User: The target is beta-glucosidase BoGH3A from an unclassified Prevotella: MSYTTFVYSDLQFSKQKIRADENCVVSCTIRNSGSRSGDEVVQLYIRDELASVSRPMMELKGFQRVNLQAGESKKIEFGITPEMLSMLNEQMQRVVEPGTFRIMIGASANDIRLRGIIEIL

The starting nanobody, numbered sequentially, is: EVQLVESGGGLVQPGGSLRLSCAASGGTSSLNIMGWFRQAPGKEREFVAAIGTRYGNTAYADSVKGRFTISADNSKNTAYLQMNSLKPEDTAVYYCAKQGGGGFDDWGQGTLVTVSS

The predicted pose of the binder on its target:
């Protein structure tokens, strides 16, 4: 066997409708479904669905490297802060605008395994 | 390398209070979140509370909201969890964790909290 595979599951949020000054914690479970141990670099991406100014479509906001034995599972957690959601508006002020943010977890920007949403009130 | 040391666990009667501390040492300063998680026997680890160390923003699990308060003293690199109105369901090993640039990837060894009469 020359490779192993990882399954992502159980996407959970501490709260999905939050004030602009609140943190949120997102978690998921990574399982090595293959027959060999291996490393996975789990990546968190965030996209502002309704930004008032131009923003990148997806932004890498966090990552965790996990090493898992065959069949092993591990729960991982990412904190999402107001700073991670903030943007510069046309007046050059750093703000977190009300709206929907897509939260994506995957092995790369082109390999998203879990998708969810948080809403800033 | 960040090292996290929890303290303050113990045996307490229902309705009682405990204050947990998590002292962080090593590593470099960055924009971080410190958090508390817990794991009861036979259950998955669950989120309890988190605090952003720069601006003091908080998050709480619904099961502890109104009873637990997280705080931090940045001059001591220490987070605290004040646990009031404790219930038997709060019995668990409590873990402190810190998020640097990647996620909650620095963990303490845990402190046991037992709530029983």
């Amino acid at each position: 066997m020359s490779y192993t595979t990882f399954v992502y599951s159980d996407l959970q949020f501490s709260k999905q409708k939050i004030r602009a000054d609140e943190n949120c914690v997102v978690s998921c479970t990574i399982r090595n479904s293959g027959s060999r141990s291996g490393d996975e670099v789990v990546q968190l991406y965030i996209r502002d669905e309704l930004a008032s100014v131009s923003r990148p479509m997806m932004e890498l906001k966090g990552f965790q490297r996990v090493n898992l034995q065959a069949g092993e599972s591990k729960k991982i957690e990412f904190g999402i802060t107001p700073e991670m959601l903030s943007m510069l508006n046309e007046q050059m002020q750093r703000v977190v605008e009300p709206g929907t943010f897509r939260i994506m977890i995957g092995a790369s920007a082109n390999d998203i395994r879990l998708r969810g949403i948080i809403e800033i009130l | 390398e960040v090292q996290l040391v929890e303290s303050g666990g113990g045996l307490v009667q229902p309705g009682g209070s405990l204050r947990l501390s998590c002292a962080a040492s090593g590593g470099t300063s960055s924009l971080n979140i410190m958090g508390w998680f817990r794991q009861a026997p036979g259950k998955e680890r669950e989120f309890v509370a988190a605090i952003g160390t720069r601006y003091g923003n908080t998050a709480y699990a619904d099961s502890v909201k109104g009873r637990f308060t997280i705080s931090a003293d940045n001059s001591k690199n220490t987070a605290y969890l004040q646990m009031n109105s404790l219930k038997p369901e709060d019995t668990a090993v409590y873990y402190c964790a810190k998020q640097g640039g990647g996620g909650f990837d620095d963990w303490g060894q845990g402190t046991l909290v037992t709530v029983s009469s």

Reply: All structures and changes in binding here are computed, not measured.

User: What happens in the binder's CDR3 with G to S at position 102 and G to A at position 103?

Reply: G102 makes a backbone hydrogen bond with target F63, while G103 only grazes target F63, Q64, E77 and F78. The mutant is less likely to bind, by the model. No reliable pose emerges, so neither swap can be singled out.

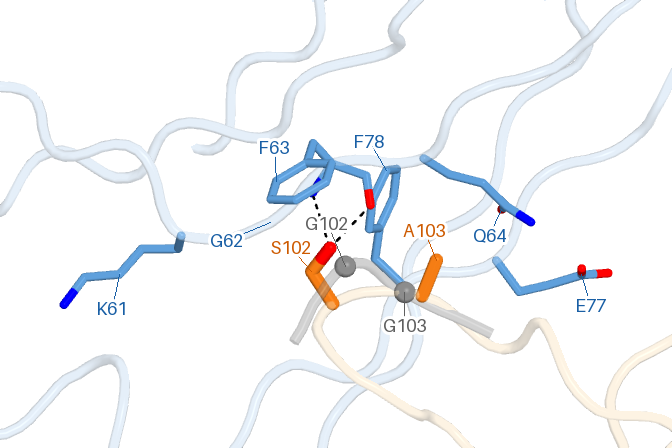
G to S at 102 and G to A at 103 near target F63 and F78, with old side chains gray, new ones orange and target residues blue. The close-ups each come from a single predicted structure, whose polar contacts are dashed; a bond that most other predictions lack is treated as absent in the text.

User: And G to S at position 101 with G to A at position 103?

Reply: G101 only brushes target K61, G62 and F63. Predicted affinity is higher, making this the parent sequence. S101 rests against target F63 and bonds to its backbone, A103 contacts target Q64 and F78, and G102 gains a backbone bond to target G79. Together, the small side chains may seat the loop better.

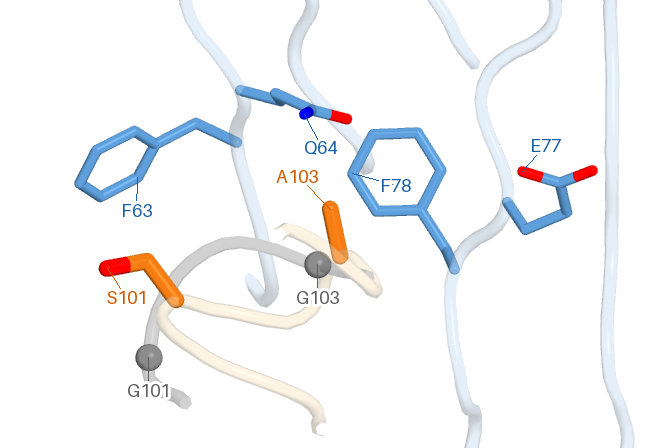
G to S at 101 and G to A at 103, near target F63, Q64 and F78.

User: What about A to Q at position 103?

Reply: A103 sits against target Q64 and F78. The swap is predicted to destabilize the complex greatly. The model finds no dependable pose, perhaps because glutamine is too long for this space.

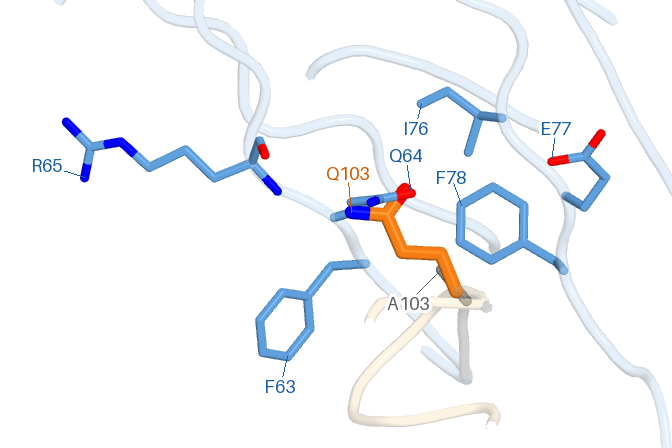
A to Q at 103, overlaid on the parent's pose near target Q64 and F78.

User: How about F to V at position 104 with D to N at position 105?

Reply: In CDR3, F104 contacts target V25, E77 and F78 and bonds to E77's backbone; D105 skims target Q64. This mutant is expected to be a much weaker binder. Its placement is uncertain, though losing the broad aromatic surface could contribute.

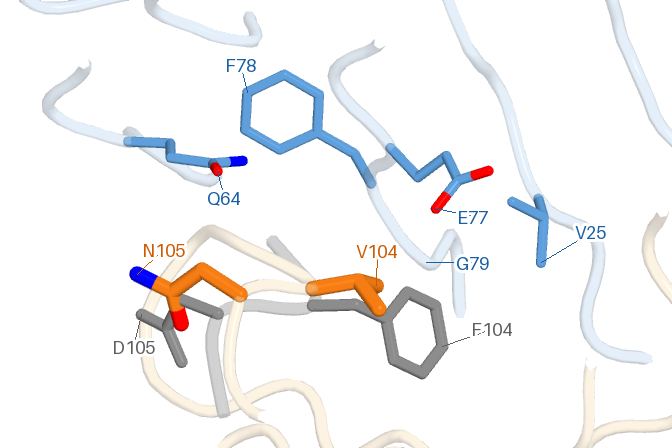
F to V at 104 and D to N at 105, near target Q64, E77 and F78.

User: And A to D at position 59 with G to A at position 102?

Reply: A59, in CDR2, touches target N23, and G102 bonds to target G79's backbone. Predicted affinity is about unchanged, so the parent sequence stays. A102 keeps that bond and D59 hydrogen-bonds to target S14, but binder T58 loses its backbone bond to target N23. Gains and losses may cancel.

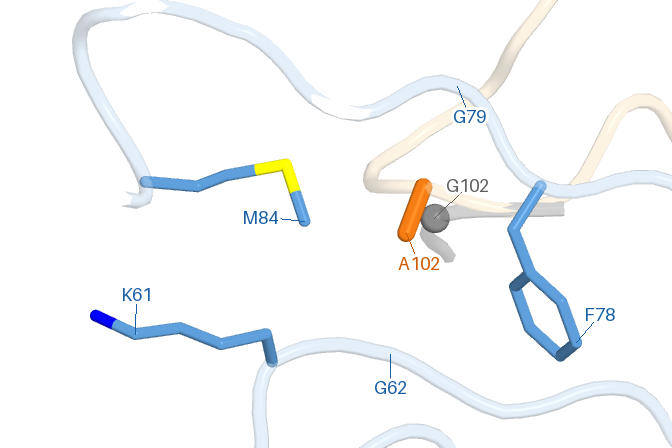
G to A at 102, near target F78 and G79.

User: What of N to S at position 57 with A to Q at position 103?

Reply: N57, in CDR2, hydrogen-bonds to target D21 and N23 and touches P82; A103 meets target Q64 and F78. By the model, binding is far less likely, with no trustworthy pose. Q103 alone does similar damage, so this says little about serine.

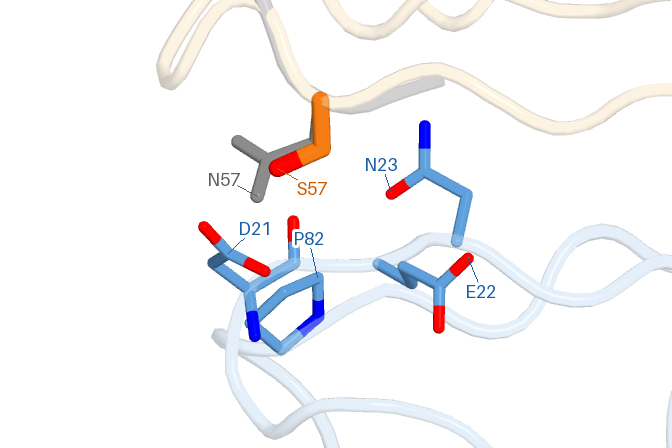
N to S at 57, overlaid on the parent's pose near target D21 and N23.

User: And A to S at position 59 with S to E at position 101?

Reply: A59 touches target N23, while S101 lies against target F63, backbone bonded to backbone. The pair is predicted to stabilize the complex greatly and becomes the parent sequence. S59 and binder N57 gain hydrogen bonds to target N23, a polar partner suited to both. E101 keeps the F63 contacts, perhaps covering more of the ring. The swaps' separate contributions are unclear.

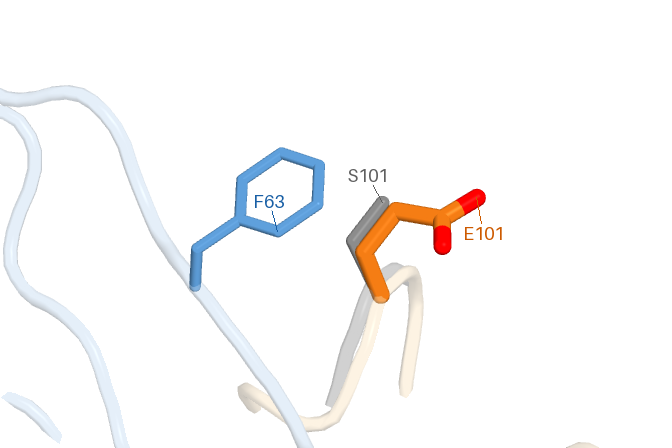
S to E at 101, beside target F63.

User: What does I to L at position 33 do?

Reply: I33, in CDR1, rests on target N23, G79 and T81. The mutant is expected to be a stronger binder and becomes the parent sequence. Leucine touches the same residues, so the contacts leave the gain unexplained; its shape may simply fit better.

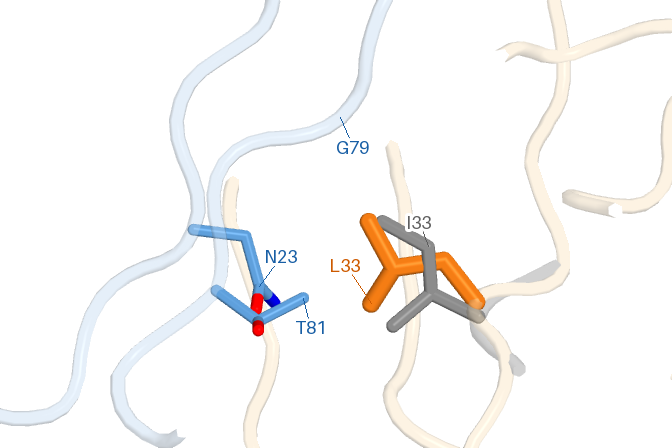
I to L at 33, beside target N23, G79 and T81.

User: And L to N at position 33?

Reply: L33 covers target N23, G79 and T81. Predicted affinity is lower. Asparagine only grazes T81, suggesting that a small polar group fills this patch poorly.

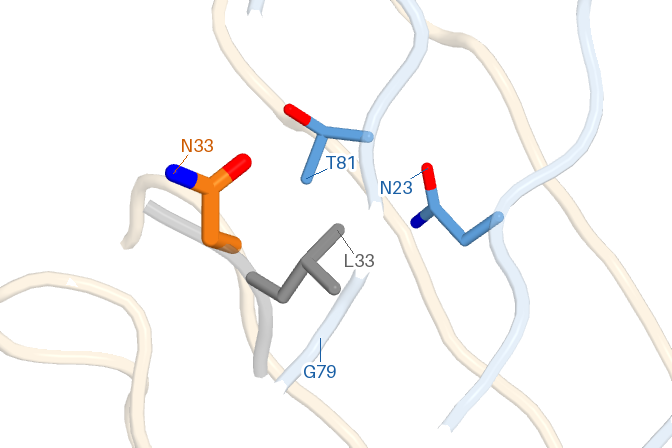
L to N at 33, near target N23, G79 and T81.

User: How does G to L at position 102 fare?

Reply: G102 bonds to target G79's backbone. The swap is predicted to destabilize the complex. L102 instead bonds to and leans on target F63, while binder E101 loses those contacts. The added bulk apparently shifts the loop.

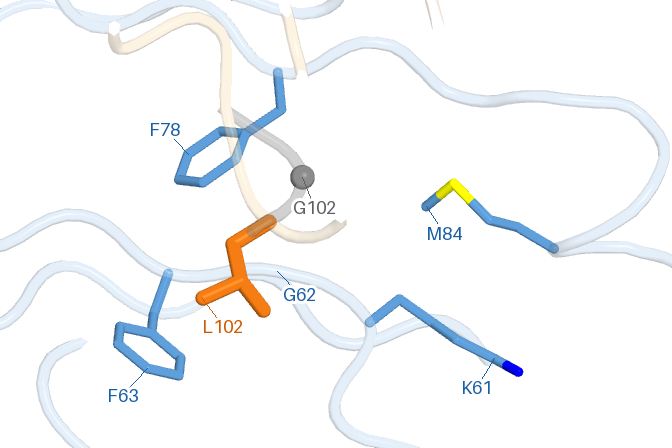
G to L at 102, near target G62 and F63.

User: What about L to I at position 33 with E to G at position 101?

Reply: L33 meets target N23, G79 and T81; E101 rests on target F63 and bonds to its backbone. Predicted affinity is much lower. I33 keeps the same partners, and G101 retains only the backbone bond. The drop exceeds the earlier difference between leucine and isoleucine, suggesting that side-chain contact with F63 matters too.

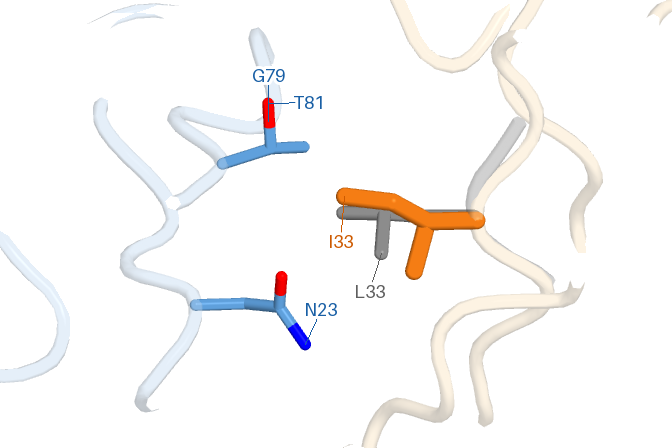
L to I at 33, beside target N23, G79 and T81.

User: And L to G at position 33?

Reply: Leucine spans target N23, G79 and T81. The mutant is far less likely to bind, by the model. Glycine makes no lasting contact, and binder N57 loses a hydrogen bond to target N23. Removing the side chain probably leaves a gap.

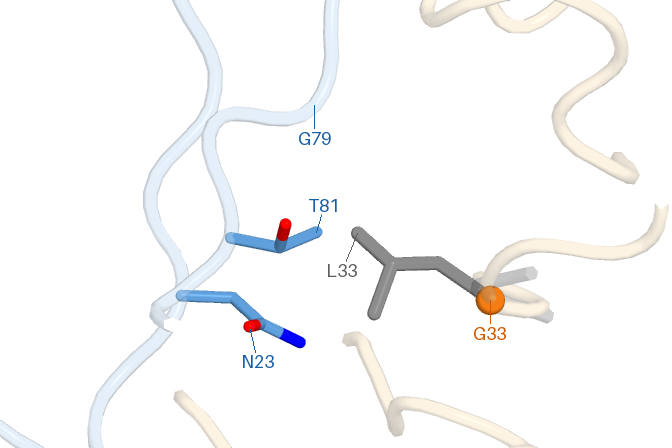
L to G at 33, near target N23, G79 and T81.

User: How about N to Q at position 57 with F to P at position 104?

Reply: N57 hydrogen-bonds to target D21 and N23; F104 contacts target E77 and F78 and bonds to E77's backbone. A much weaker binder is expected, and no pose is convincing. Proline cannot donate a backbone hydrogen bond and glutamine may overreach, so either could be responsible.

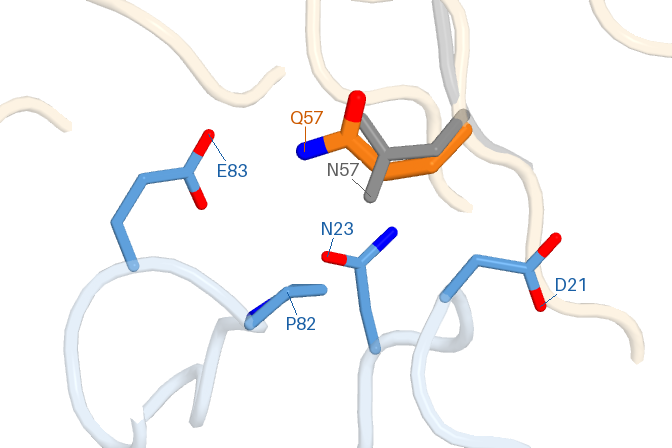
N to Q at 57, overlaid on the parent's pose near target D21 and N23.

User: And L to Q at position 33 with S to A at position 59?

Reply: L33 contacts target N23, G79 and T81, and S59 also touches N23. The model makes binding less likely. A59 still touches target N23 and Q33 hydrogen-bonds to it, but Q33 misses target G79, and binder N57 loses a bond to N23. The new polar contacts apparently fail to compensate.

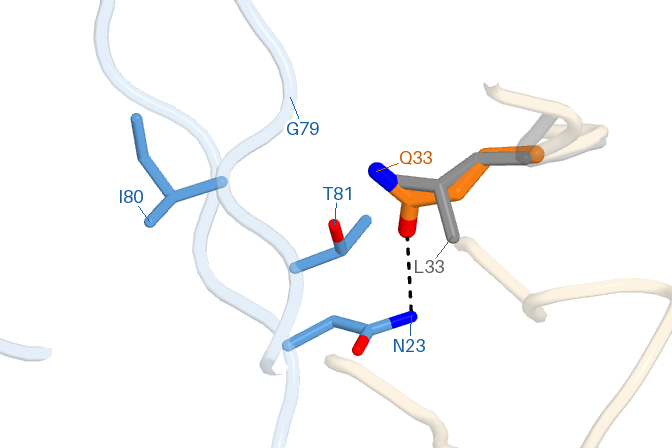
L to Q at 33, near target N23, G79 and T81.

User: What of S to D at position 59 with G to M at position 102?

Reply: S59 touches target N23, and G102 bonds to target G79's backbone. The pair is predicted to destabilize the complex severely. D59 gains a hydrogen bond to target S14 and a salt bridge to K15, but M102 moves to target G62 and F63, and binder E44 loses its salt bridge with target K75. Bulk at 102 may again displace the loop, though leaving N23 could also cost.

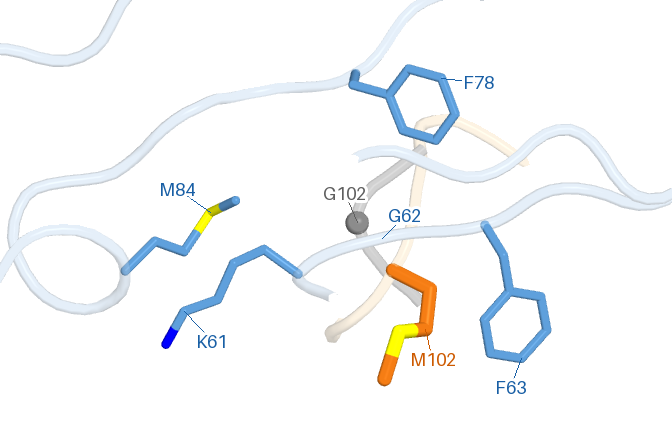
G to M at 102, near target G62 and F63.

User: And F to M at position 104?

Reply: F104 lies against target E77 and F78, with a backbone bond to E77. Predicted affinity is essentially the same, and the parent sequence stays. Methionine loses F78 but keeps both E77 interactions, so an aromatic ring seems dispensable.

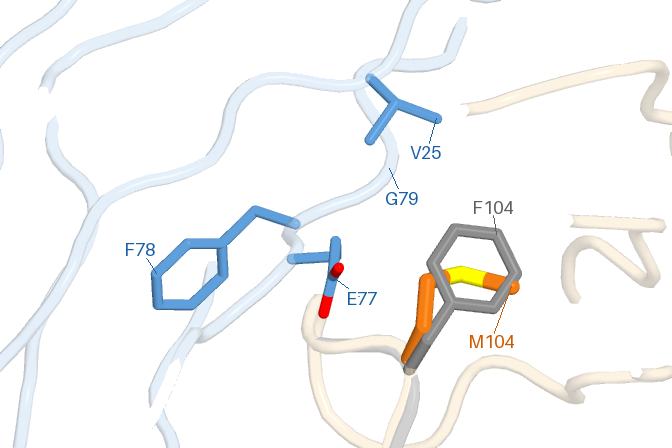
F to M at 104, near target E77 and F78.

User: What about Y to F at position 55 with G to L at position 102?

Reply: Y55, in CDR2, touches target E83, and G102 bonds to target G79's backbone. This is expected to be a weaker binder. F55 keeps its contact, while L102 takes binder E101's place against target F63. The result resembles L102 alone, suggesting that the tyrosine hydroxyl matters little.

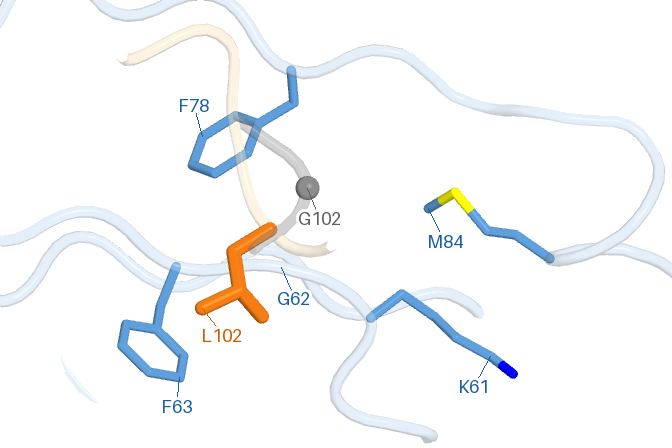
G to L at 102, near target G62 and F63.

User: Which design is best, and what does this target want?

Reply: The best carries L33, S59, E101 and A103, and its predicted affinity is far above the start's: EVQLVESGGGLVQPGGSLRLSCAASGGTSSLNLMGWFRQAPGKEREFVAAIGTRYGNTSYADSVKGRFTISADNSKNTAYLQMNSLKPEDTAVYYCAKQGEGAFDDWGQGTLVTVSS

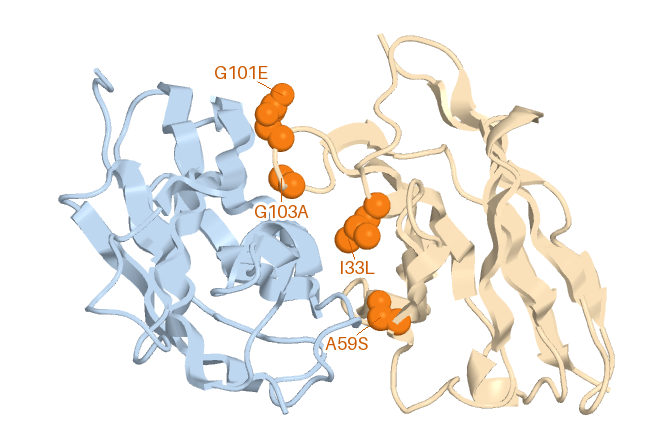
The final complex, with the target pale blue, the binder pale orange and changed side chains as orange spheres.

The predictions favor a CDR3 that bonds backbone to backbone with target F63, G79 and E77, through binder positions 101, 102 and 104. They favor a side chain at 101 that covers F63, as glutamate does, glycine or possibly alanine at 102, alanine at 103, and a large hydrophobic residue at 104.

Around target N23, they favor leucine at binder position 33 and the small polar pair N57 and S59, though neither of that pair is changed alone. Binder framework residues E44 and R45, left unaltered, add salt bridges to target K75 and E77.

The predictions argue against bulk at 102 or 103 and against glycine or polar residues at 33. Valine and proline at 104 also look risky, although both appear only alongside another swap.